# Fitting a minibinder to a HEPN domain-containing protein

We begin with a 65-residue minibinder that rests two helices and a loop against its target, a HEPN domain-containing protein from Synechococcales.

Here is the target: MPPSEDAALLMQIVERHLKGMALTMHPDYPDEDWGFSAQQAVEELLKALIVLGDERPPLTHELRPLAAMARQLLSDDLLNLQVYAVEARYRPGPFPLPTSREALRREIEAFQAQVGQQLAAQQRLEQDETA

And here is the starting design: SFEEFLAKVRAIIASLPPGSAEWKRLKKLEAEYIRNYKQYEKDKKDPDYLSENSPDAKRLGYKYQ

Computed backbone of the complex, before any changes:
Amino acid sequence: MPPSEDAALLMQIVERHLKGMALTMHPDYPDEDWGFSAQQAVEELLKALIVLGDERPPLTHELRPLAAMARQLLSDDLLNLQVYAVEARYRPGPFPLPTSREALRREIEAFQAQVGQQLAAQQRLEQDETA
Amino acid sequence: SFEEFLAKVRAIIASLPPGSAEWKRLKKLEAEYIRNYKQYEKDKKDPDYLSENSPDAKRLGYKYQ
């Protein structure tokens, strides 16, 4: 499979998480569940960048190592979503979000748009290689 | 490359007021990126690093058969 096809599958998963996050903006929805979906979206975006570089993603859910491999600067708001990947699933909390759901959505959607641009560029490159 | 990425990060740091909040954040982050990337380069040489039975390998499927 070309790198762009692998990355596109990951981007579909990102879109699924973003849709779920958009539907659960009410503060009564648990921060831990919302934060998990947000963390997964960021993790998959980082893995999409790694796959677009024709590399195998590392065996980790940790955003900081993934960001280093992906050569991607992230805000502390996004990096601090890490707690939802494992810790928040096994401890009762509370695990308050690093910032508002609105701010986190904006940051993740901006990152999604950036990765989408790199995906499109890679698709053009692969098209030229097959021609 | 990672080195080109580091050069960009260092250029951003140099453009910020020393001691500003963002300057301090990026200095700390630069050090973390170097450590994490160095560890990743070591881990890639371990034949067990990307186990085909891992949840991430199974989820990605195609490249880790």
């Amino acid at each position: 499979m070309p790198p762009s096809e692998d990355a596109a599958l990951l981007m579909q998963i990102v879109e699924r998480h973003l849709k779920g996050m958009a539907l659960t903006m009410h503060p009564d929805y648990p921060d831990e569940d919302w934060g998990f979906s947000a963390q997964q979206a960021v993790e998959e975006l980082l893995k999409a960048l790694i796959v677009l570089g024709d590399e195998r993603p590392p065996l980790t859910h940790e955003l900081r190592p993934l960001a280093a491999m992906a050569r991607q600067l992230l805000s502390d708001d996004l990096l601090n979503l890490q707690v939802y990947a494992v810790e928040a699933r096994y401890r009762p909390g509370p695990f308050p979000l690093p910032t508002s759901r609105e701010a986190l959505r904006r940051e993740i959607e901006a990152f999604q748009a950036q990765v989408g641009q790199q995906l499109a560029a890679q698709q053009r490159l692969e098209q030229d290689e097959t021609a | 490359s990672f080195e080109e990425f580091l050069a960009k990060v260092r250029a951003i740091i140099a453009s910020l007021p020393p001691g500003s909040a963002e300057w301090k954040r990026l200095k700390k982050l630069e050090a973390e990126y170097i450590r994490n990337y160095k560890q990743y380069e070591k881990d890639k040489k371990d034949p067990d690093y990307l186990s085909e039975n891992s949840p991430d390998a199974k989820r990605l499927g195609y490249k880790y058969q």

Every structure and outcome we discuss is a prediction, with no binding experiment behind it.

On the binder's first helix, Phe5 lies against target Arg71, Gln72 and Leu73, and Val9 also meets that leucine. On its second helix, Arg25 and Glu32 form salt bridges with target Asp76 and Arg64, while Tyr33 covers target Ala67 and Ala68. Binder Asn36 and Tyr40 meet target Pro65 and Met69, and the following loop sets Tyr49 and Leu50 against target Pro58.

We compare each mutant with the parent sequence, meaning the best design so far.

## 1. Phe5Tyr and Asp48Glu

Binder Phe5 touches target Arg71, Gln72 and Leu73; loop residue Asp48 has no steady partner. The mutant underperforms in silico and finds no reliable pose. Burying the added hydroxyl may be costly, but we cannot separate the two mutations.

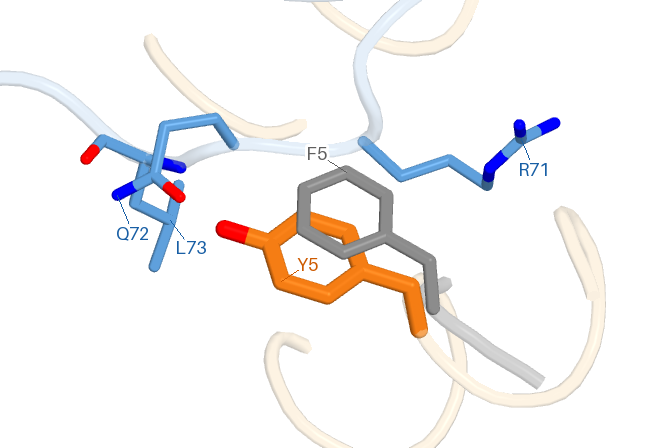
Phe5Tyr is overlaid on the parent pose, with the old side chain gray, the new one orange, and target Arg71, Gln72 and Leu73 blue. In every panel, a dashed line is a polar contact in that particular model; the text counts only contacts that most of the models share.

## 2. Ser54Asp

Binder Ser54 sits in a loop without a lasting target contact. With aspartate, the modelled interface deteriorates. The binder's placement becomes uncertain, and the contacts do not explain why.

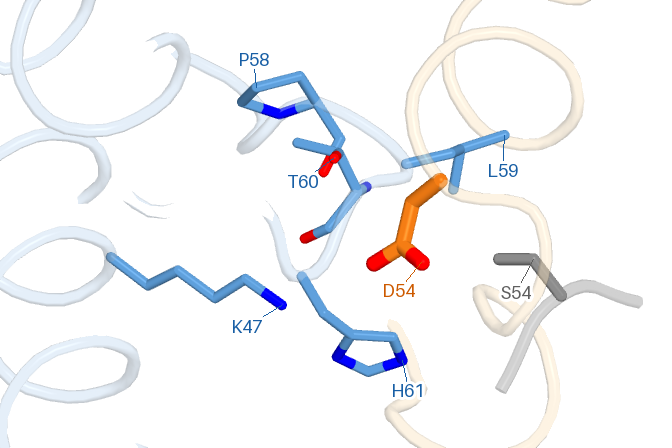
Ser54Asp is overlaid on the parent pose near target Leu59, Thr60 and His61.

## 3. Phe5Trp and Tyr40Arg

We enlarge binder Phe5, beside target Arg71 through Leu73, and put a charge in place of Tyr40, which touches target Met69. By the model, this mutant is less likely to bind. No dependable pose emerges. Either crowding or charge beside a nonpolar methionine could be responsible.

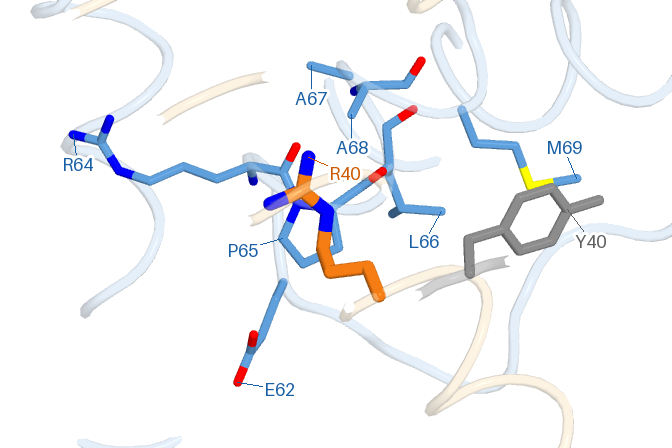
Tyr40Arg is superimposed on the parent pose near target Pro65 and Met69.

## 4. Arg25Gln

Binder Arg25 pairs with target Asp76 and hydrogen-bonds to the backbone of target Leu74. Glutamine underperforms in silico, leaving the pose unresolved. This shorter, neutral side chain cannot make the salt bridge, which probably helps anchor the helix.

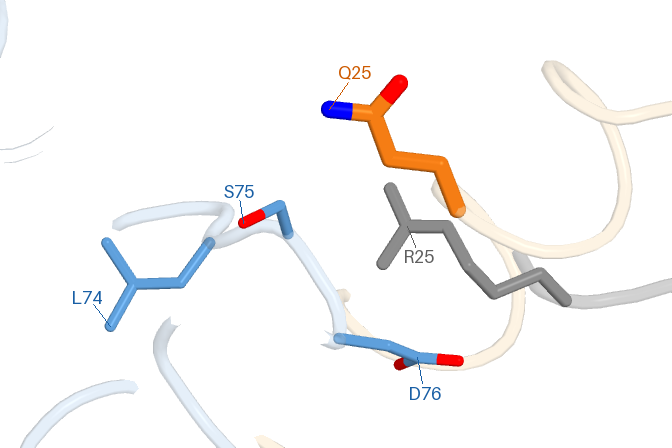
Arg25Gln is overlaid on the parent pose beside target Leu74, Ser75 and Asp76.

## 5. Tyr64Gln

Binder Tyr64, in the tail, has no regular partner. The modelled interface is essentially unchanged, so we keep the parent sequence. Glutamine finds no partner either, which may explain the tolerance.

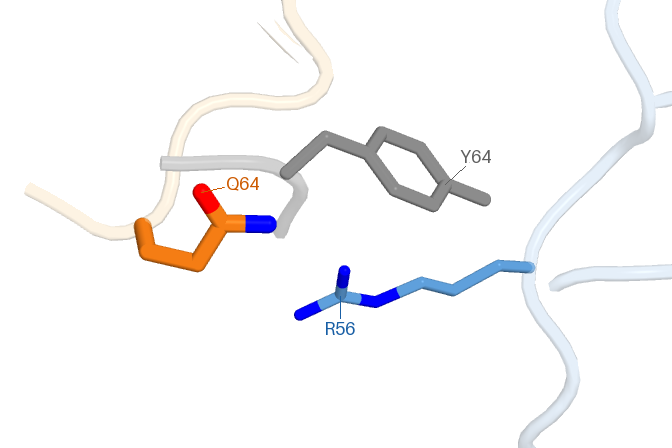
Tyr64Gln appears near target Arg56, with the old binder laid onto the new pose.

## 6. Ser1Asp and Asp56Thr

Binder Ser1 just grazes target Arg71, while Asp56, on the binder's third helix, makes no steady contact. Here the modelled interface deteriorates, and the pose is uncertain. Such sparse contacts offer no explanation.

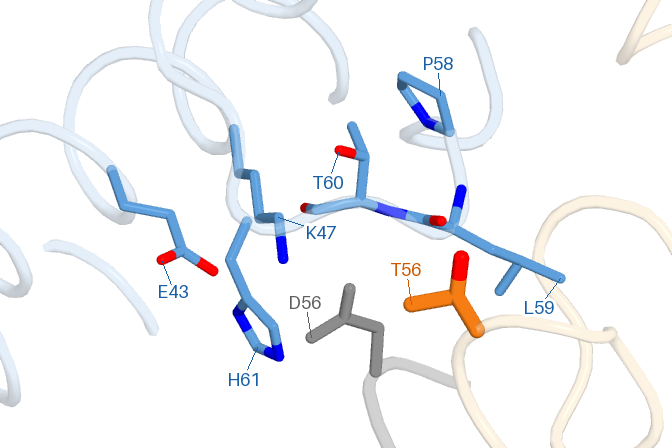
Asp56Thr is overlaid on the parent pose near target Lys47, Thr60 and His61.

## 7. Tyr33Lys

Binder Tyr33 rests on target Ala67, Ala68 and Gln72 and hydrogen-bonds to that glutamine's backbone. The lysine mutant is less likely to bind, by the model, and cannot be placed reliably. A flexible, charged chain probably covers two small alanines less well than a flat ring does.

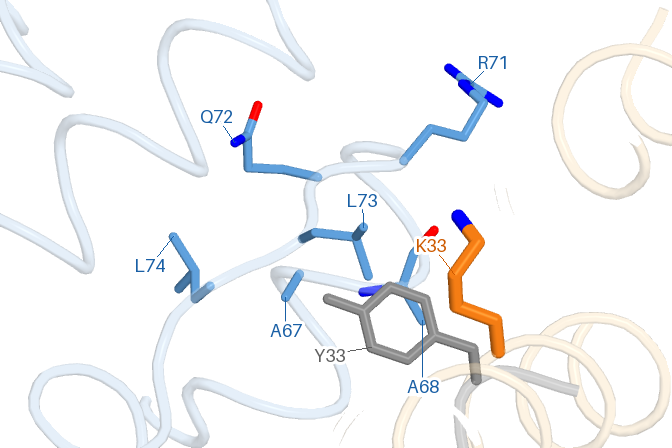
Tyr33Lys is superimposed on the parent pose beside target Ala67, Ala68 and Gln72.

## 8. Tyr33Asp and Lys63Asn

Binder Tyr33, on the same alanine patch, now changes alongside Lys63, a tail residue with no steady partner. The pair underperforms in silico, with no convincing pose. Burying a short acid is plausibly unfavorable, though the tail mutation may contribute.

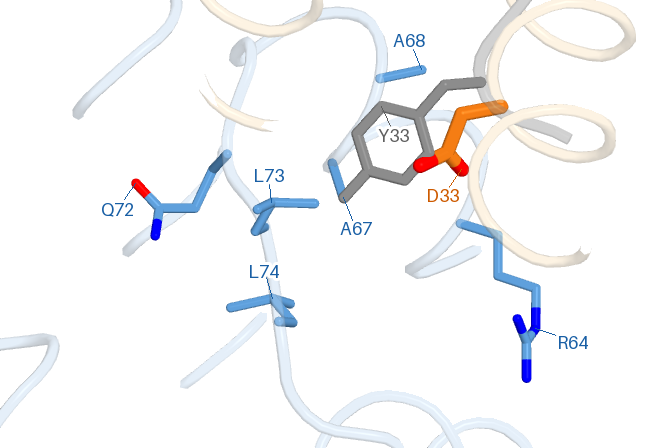
Tyr33Asp is overlaid on the parent pose near target Ala67, Ala68 and Gln72.

## 9. Leu50Tyr

In the binder's loop, Leu50 touches target Arg56, Pro58 and Leu59. With tyrosine, the modelled interface improves greatly, and this becomes the parent sequence.

The ring lies along target Arg56, Pro57 and Pro58, and the pose shifts. Binder Leu60 now reaches target Glu62, and binder Tyr64 meets target Leu59 and Thr60. Aromatic rings often suit prolines, but the gain may owe more to this repositioning than to the ring itself.

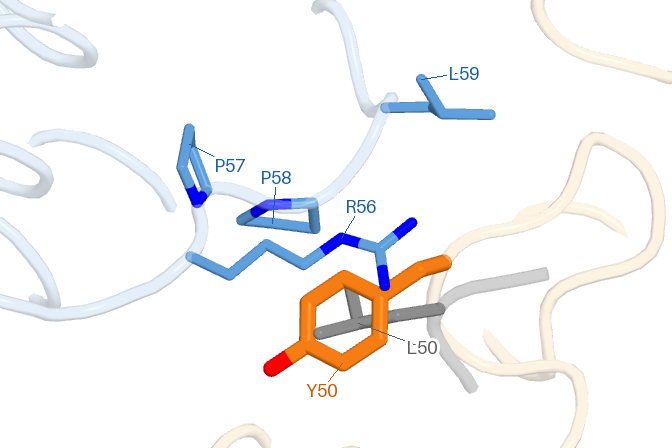
Leu50Tyr is shown with target Arg56, Pro57, Pro58 and Leu59.

## 10. Asn36Asp

Binder Asn36 leans on target Pro65. Swapping its amide for an acid makes the design less likely to bind, by the model. Aspartate keeps that contact and adds a salt bridge to target Arg64, while binder Gln65 hydrogen-bonds to target Arg89. However, binder Arg35 also comes close to target Arg64, and their repulsion may outweigh the gains.

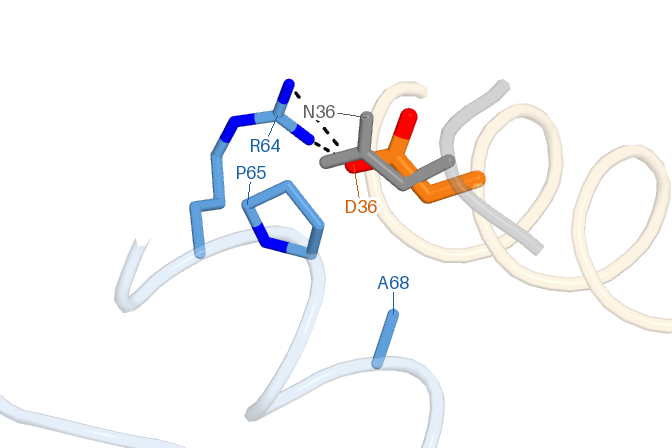
Asn36Asp is shown with target Arg64, Pro65 and Ala68.

## 11. Glu32Phe and Tyr33Arg

Binder Glu32 pairs with target Arg64, and binder Tyr33 now touches target Leu73 as well as its earlier partners. The modelled interface deteriorates sharply, and no reliable pose remains. Removing a salt bridge and the adjacent tyrosine probably loosens the second helix's hold.

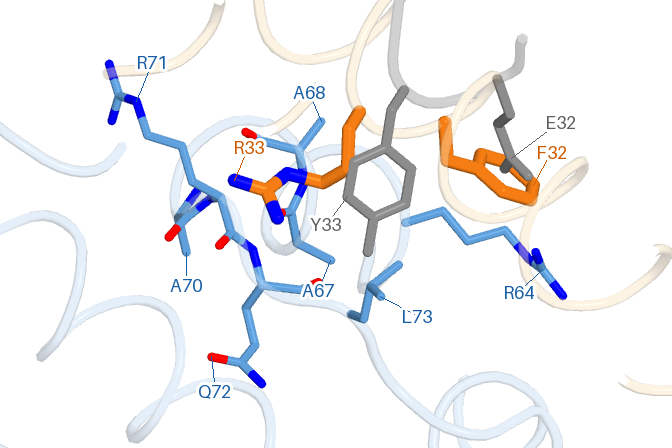
Glu32Phe and Tyr33Arg are overlaid on the parent pose near target Arg64, Ala68 and Gln72.

## 12. Glu32Gln and Tyr33Val

The same binder positions, facing target Arg64 and the alanine patch, take neutral side chains. This mutant underperforms badly in silico, with its placement unresolved. Glutamine lacks the charge, and valine the reach and hydroxyl; either loss could matter.

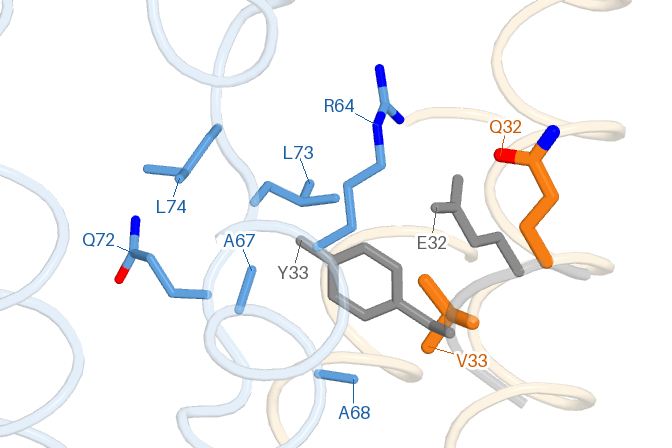
Glu32Gln and Tyr33Val are superimposed on the parent pose near target Arg64, Ala67 and Gln72.

## 13. Tyr33Arg and Tyr49Phe

Binder Tyr33 covers the alanine patch, and Tyr49 touches target Pro58. By the model, the double mutant is far less likely to bind. It has no trustworthy pose. The lysine result makes us suspect position 33, although losing Tyr49's hydroxyl is not tested separately.

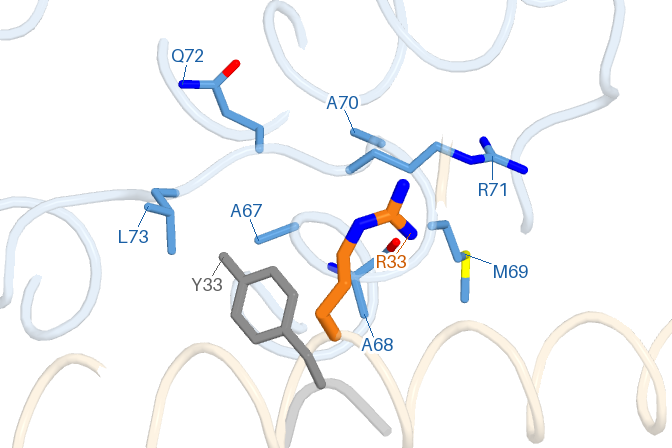
Tyr33Arg is overlaid on the parent pose beside target Ala67, Ala68 and Gln72.

## 14. Tyr33Trp

Binder Tyr33, with its ring on the alanines and its hydrogen bond to target Gln72, becomes a larger aromatic. The modelled interface deteriorates severely, leaving no dependable pose. Aromatic character alone seems insufficient: this site probably needs tyrosine's size, its hydroxyl, or both.

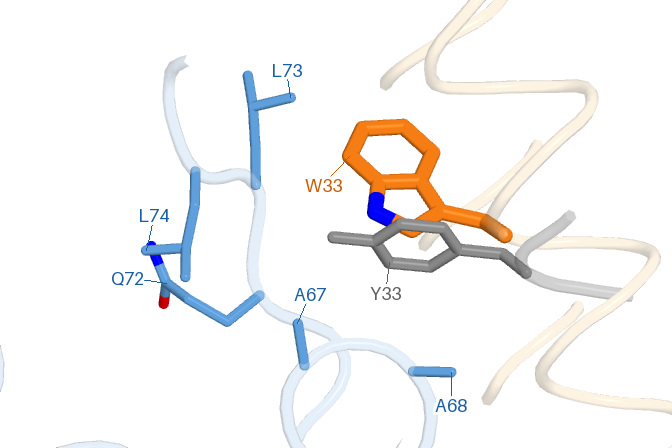
Tyr33Trp is shown with target Ala67, Ala68, Gln72 and Leu73.

## 15. Tyr49Leu

Binder Tyr49 rests on target Pro58. Leucine underperforms in silico and holds no steady contact. Binder Tyr40 and Lys44 gain contacts with target Glu55, but binder Glu32, Leu60 and Tyr64 each lose some packing. The ring on the proline may help seat the loop.

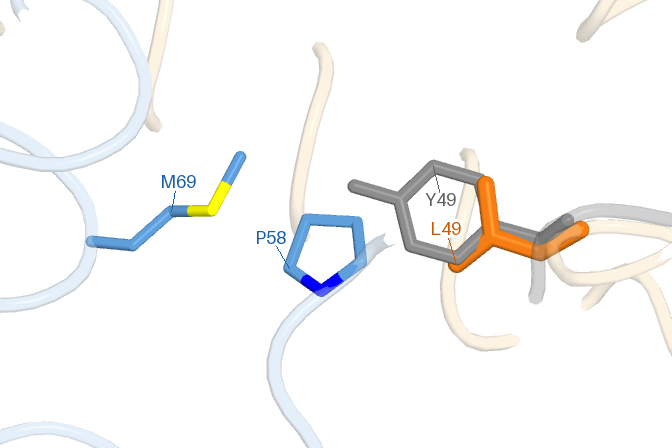
Tyr49Leu is shown with target Pro58 and Met69.

## 16. Tyr40Trp and Gln65Arg

Binder Tyr40 touches target Met69, while the binder's last residue, Gln65, has no steady partner. The mutant outperforms the parent sequence in silico, and both mutations carry forward.

Tryptophan spans target Met69 and Glu55; the new arginine remains unengaged. Binder Lys44 forms a salt bridge with target Glu55, and binder Phe2 meets target Arg71. In exchange, binder Tyr37 loses its hydrogen bond to that arginine, and binder Tyr33 and Tyr64 release target Leu73 and Leu59, respectively. Broader coverage by tryptophan is a plausible reason, but neither mutation is isolated.

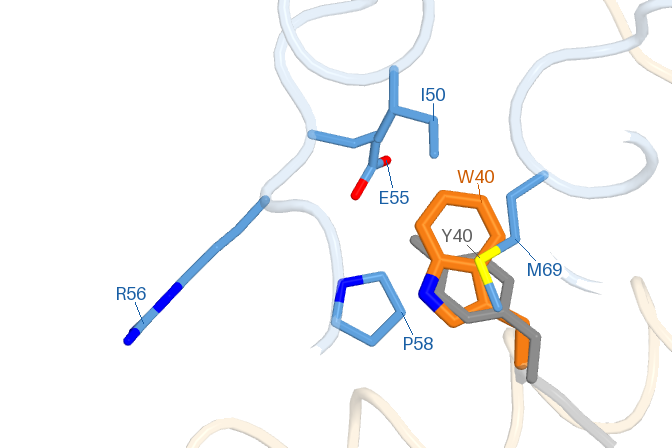
Tyr40Trp is shown with target Ile50, Glu55 and Met69.

## 17. Tyr50Ala

Binder Tyr50 lies along target Arg56, Pro57 and Pro58 and hydrogen-bonds to the arginine's backbone. With alanine, the modelled interface improves, and we keep the mutation.

Alanine touches only target Arg56, but neighboring binder Tyr49 now packs against that arginine and hydrogen-bonds to its backbone. A small side chain may give Tyr49 room to settle. Since tyrosine improves on leucine, and alanine on tyrosine, the loop's seating probably matters more than bulk here.

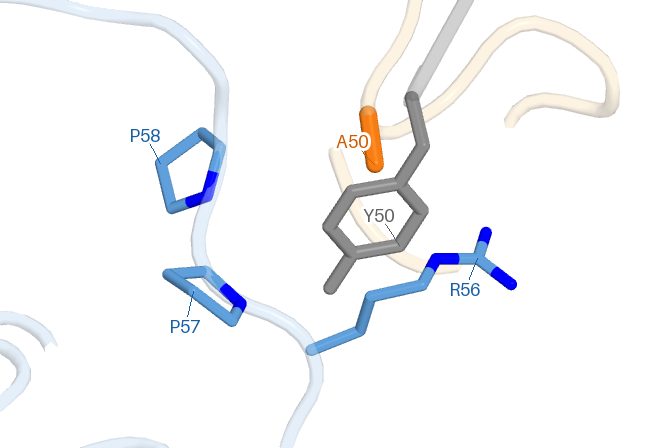
Tyr50Ala is shown with target Arg56, Pro57 and Pro58.

## What this target wants

The best design carries Tyr40Trp, Leu50Ala and Gln65Arg relative to the start. It has a confidently predicted interface and is far more likely to bind, by the model.

Here is its sequence: SFEEFLAKVRAIIASLPPGSAEWKRLKKLEAEYIRNYKQWEKDKKDPDYASENSPDAKRLGYKYR

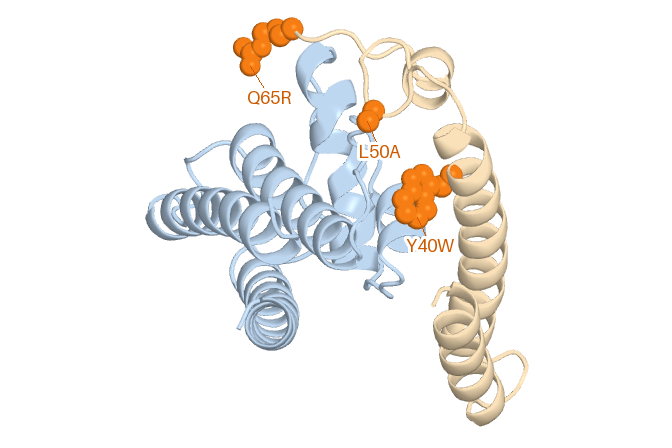
The final complex shows the target in pale blue, the binder in pale orange, and side chains that differ from the start as orange spheres.

The predictions favor tyrosine at binder position 33, covering target Ala67 and Ala68 and bonding to the Gln72 backbone, and arginine at binder position 25, facing target Asp76. In the binder's loop, they favor Tyr49 against target Arg56 and Pro58, with alanine beside it at position 50.

With less certainty, because the mutations come in pairs, they favor binder Phe5 against target Leu73, an acid at binder position 32 opposite target Arg64, and a broad aromatic at binder position 40 over target Met69 and Glu55.

On the binder, they disfavor charge or extra bulk at position 33, glutamine at 25, leucine at 49, and aspartate at 36 or 54. Even a new salt bridge needs to be weighed against the charges around it.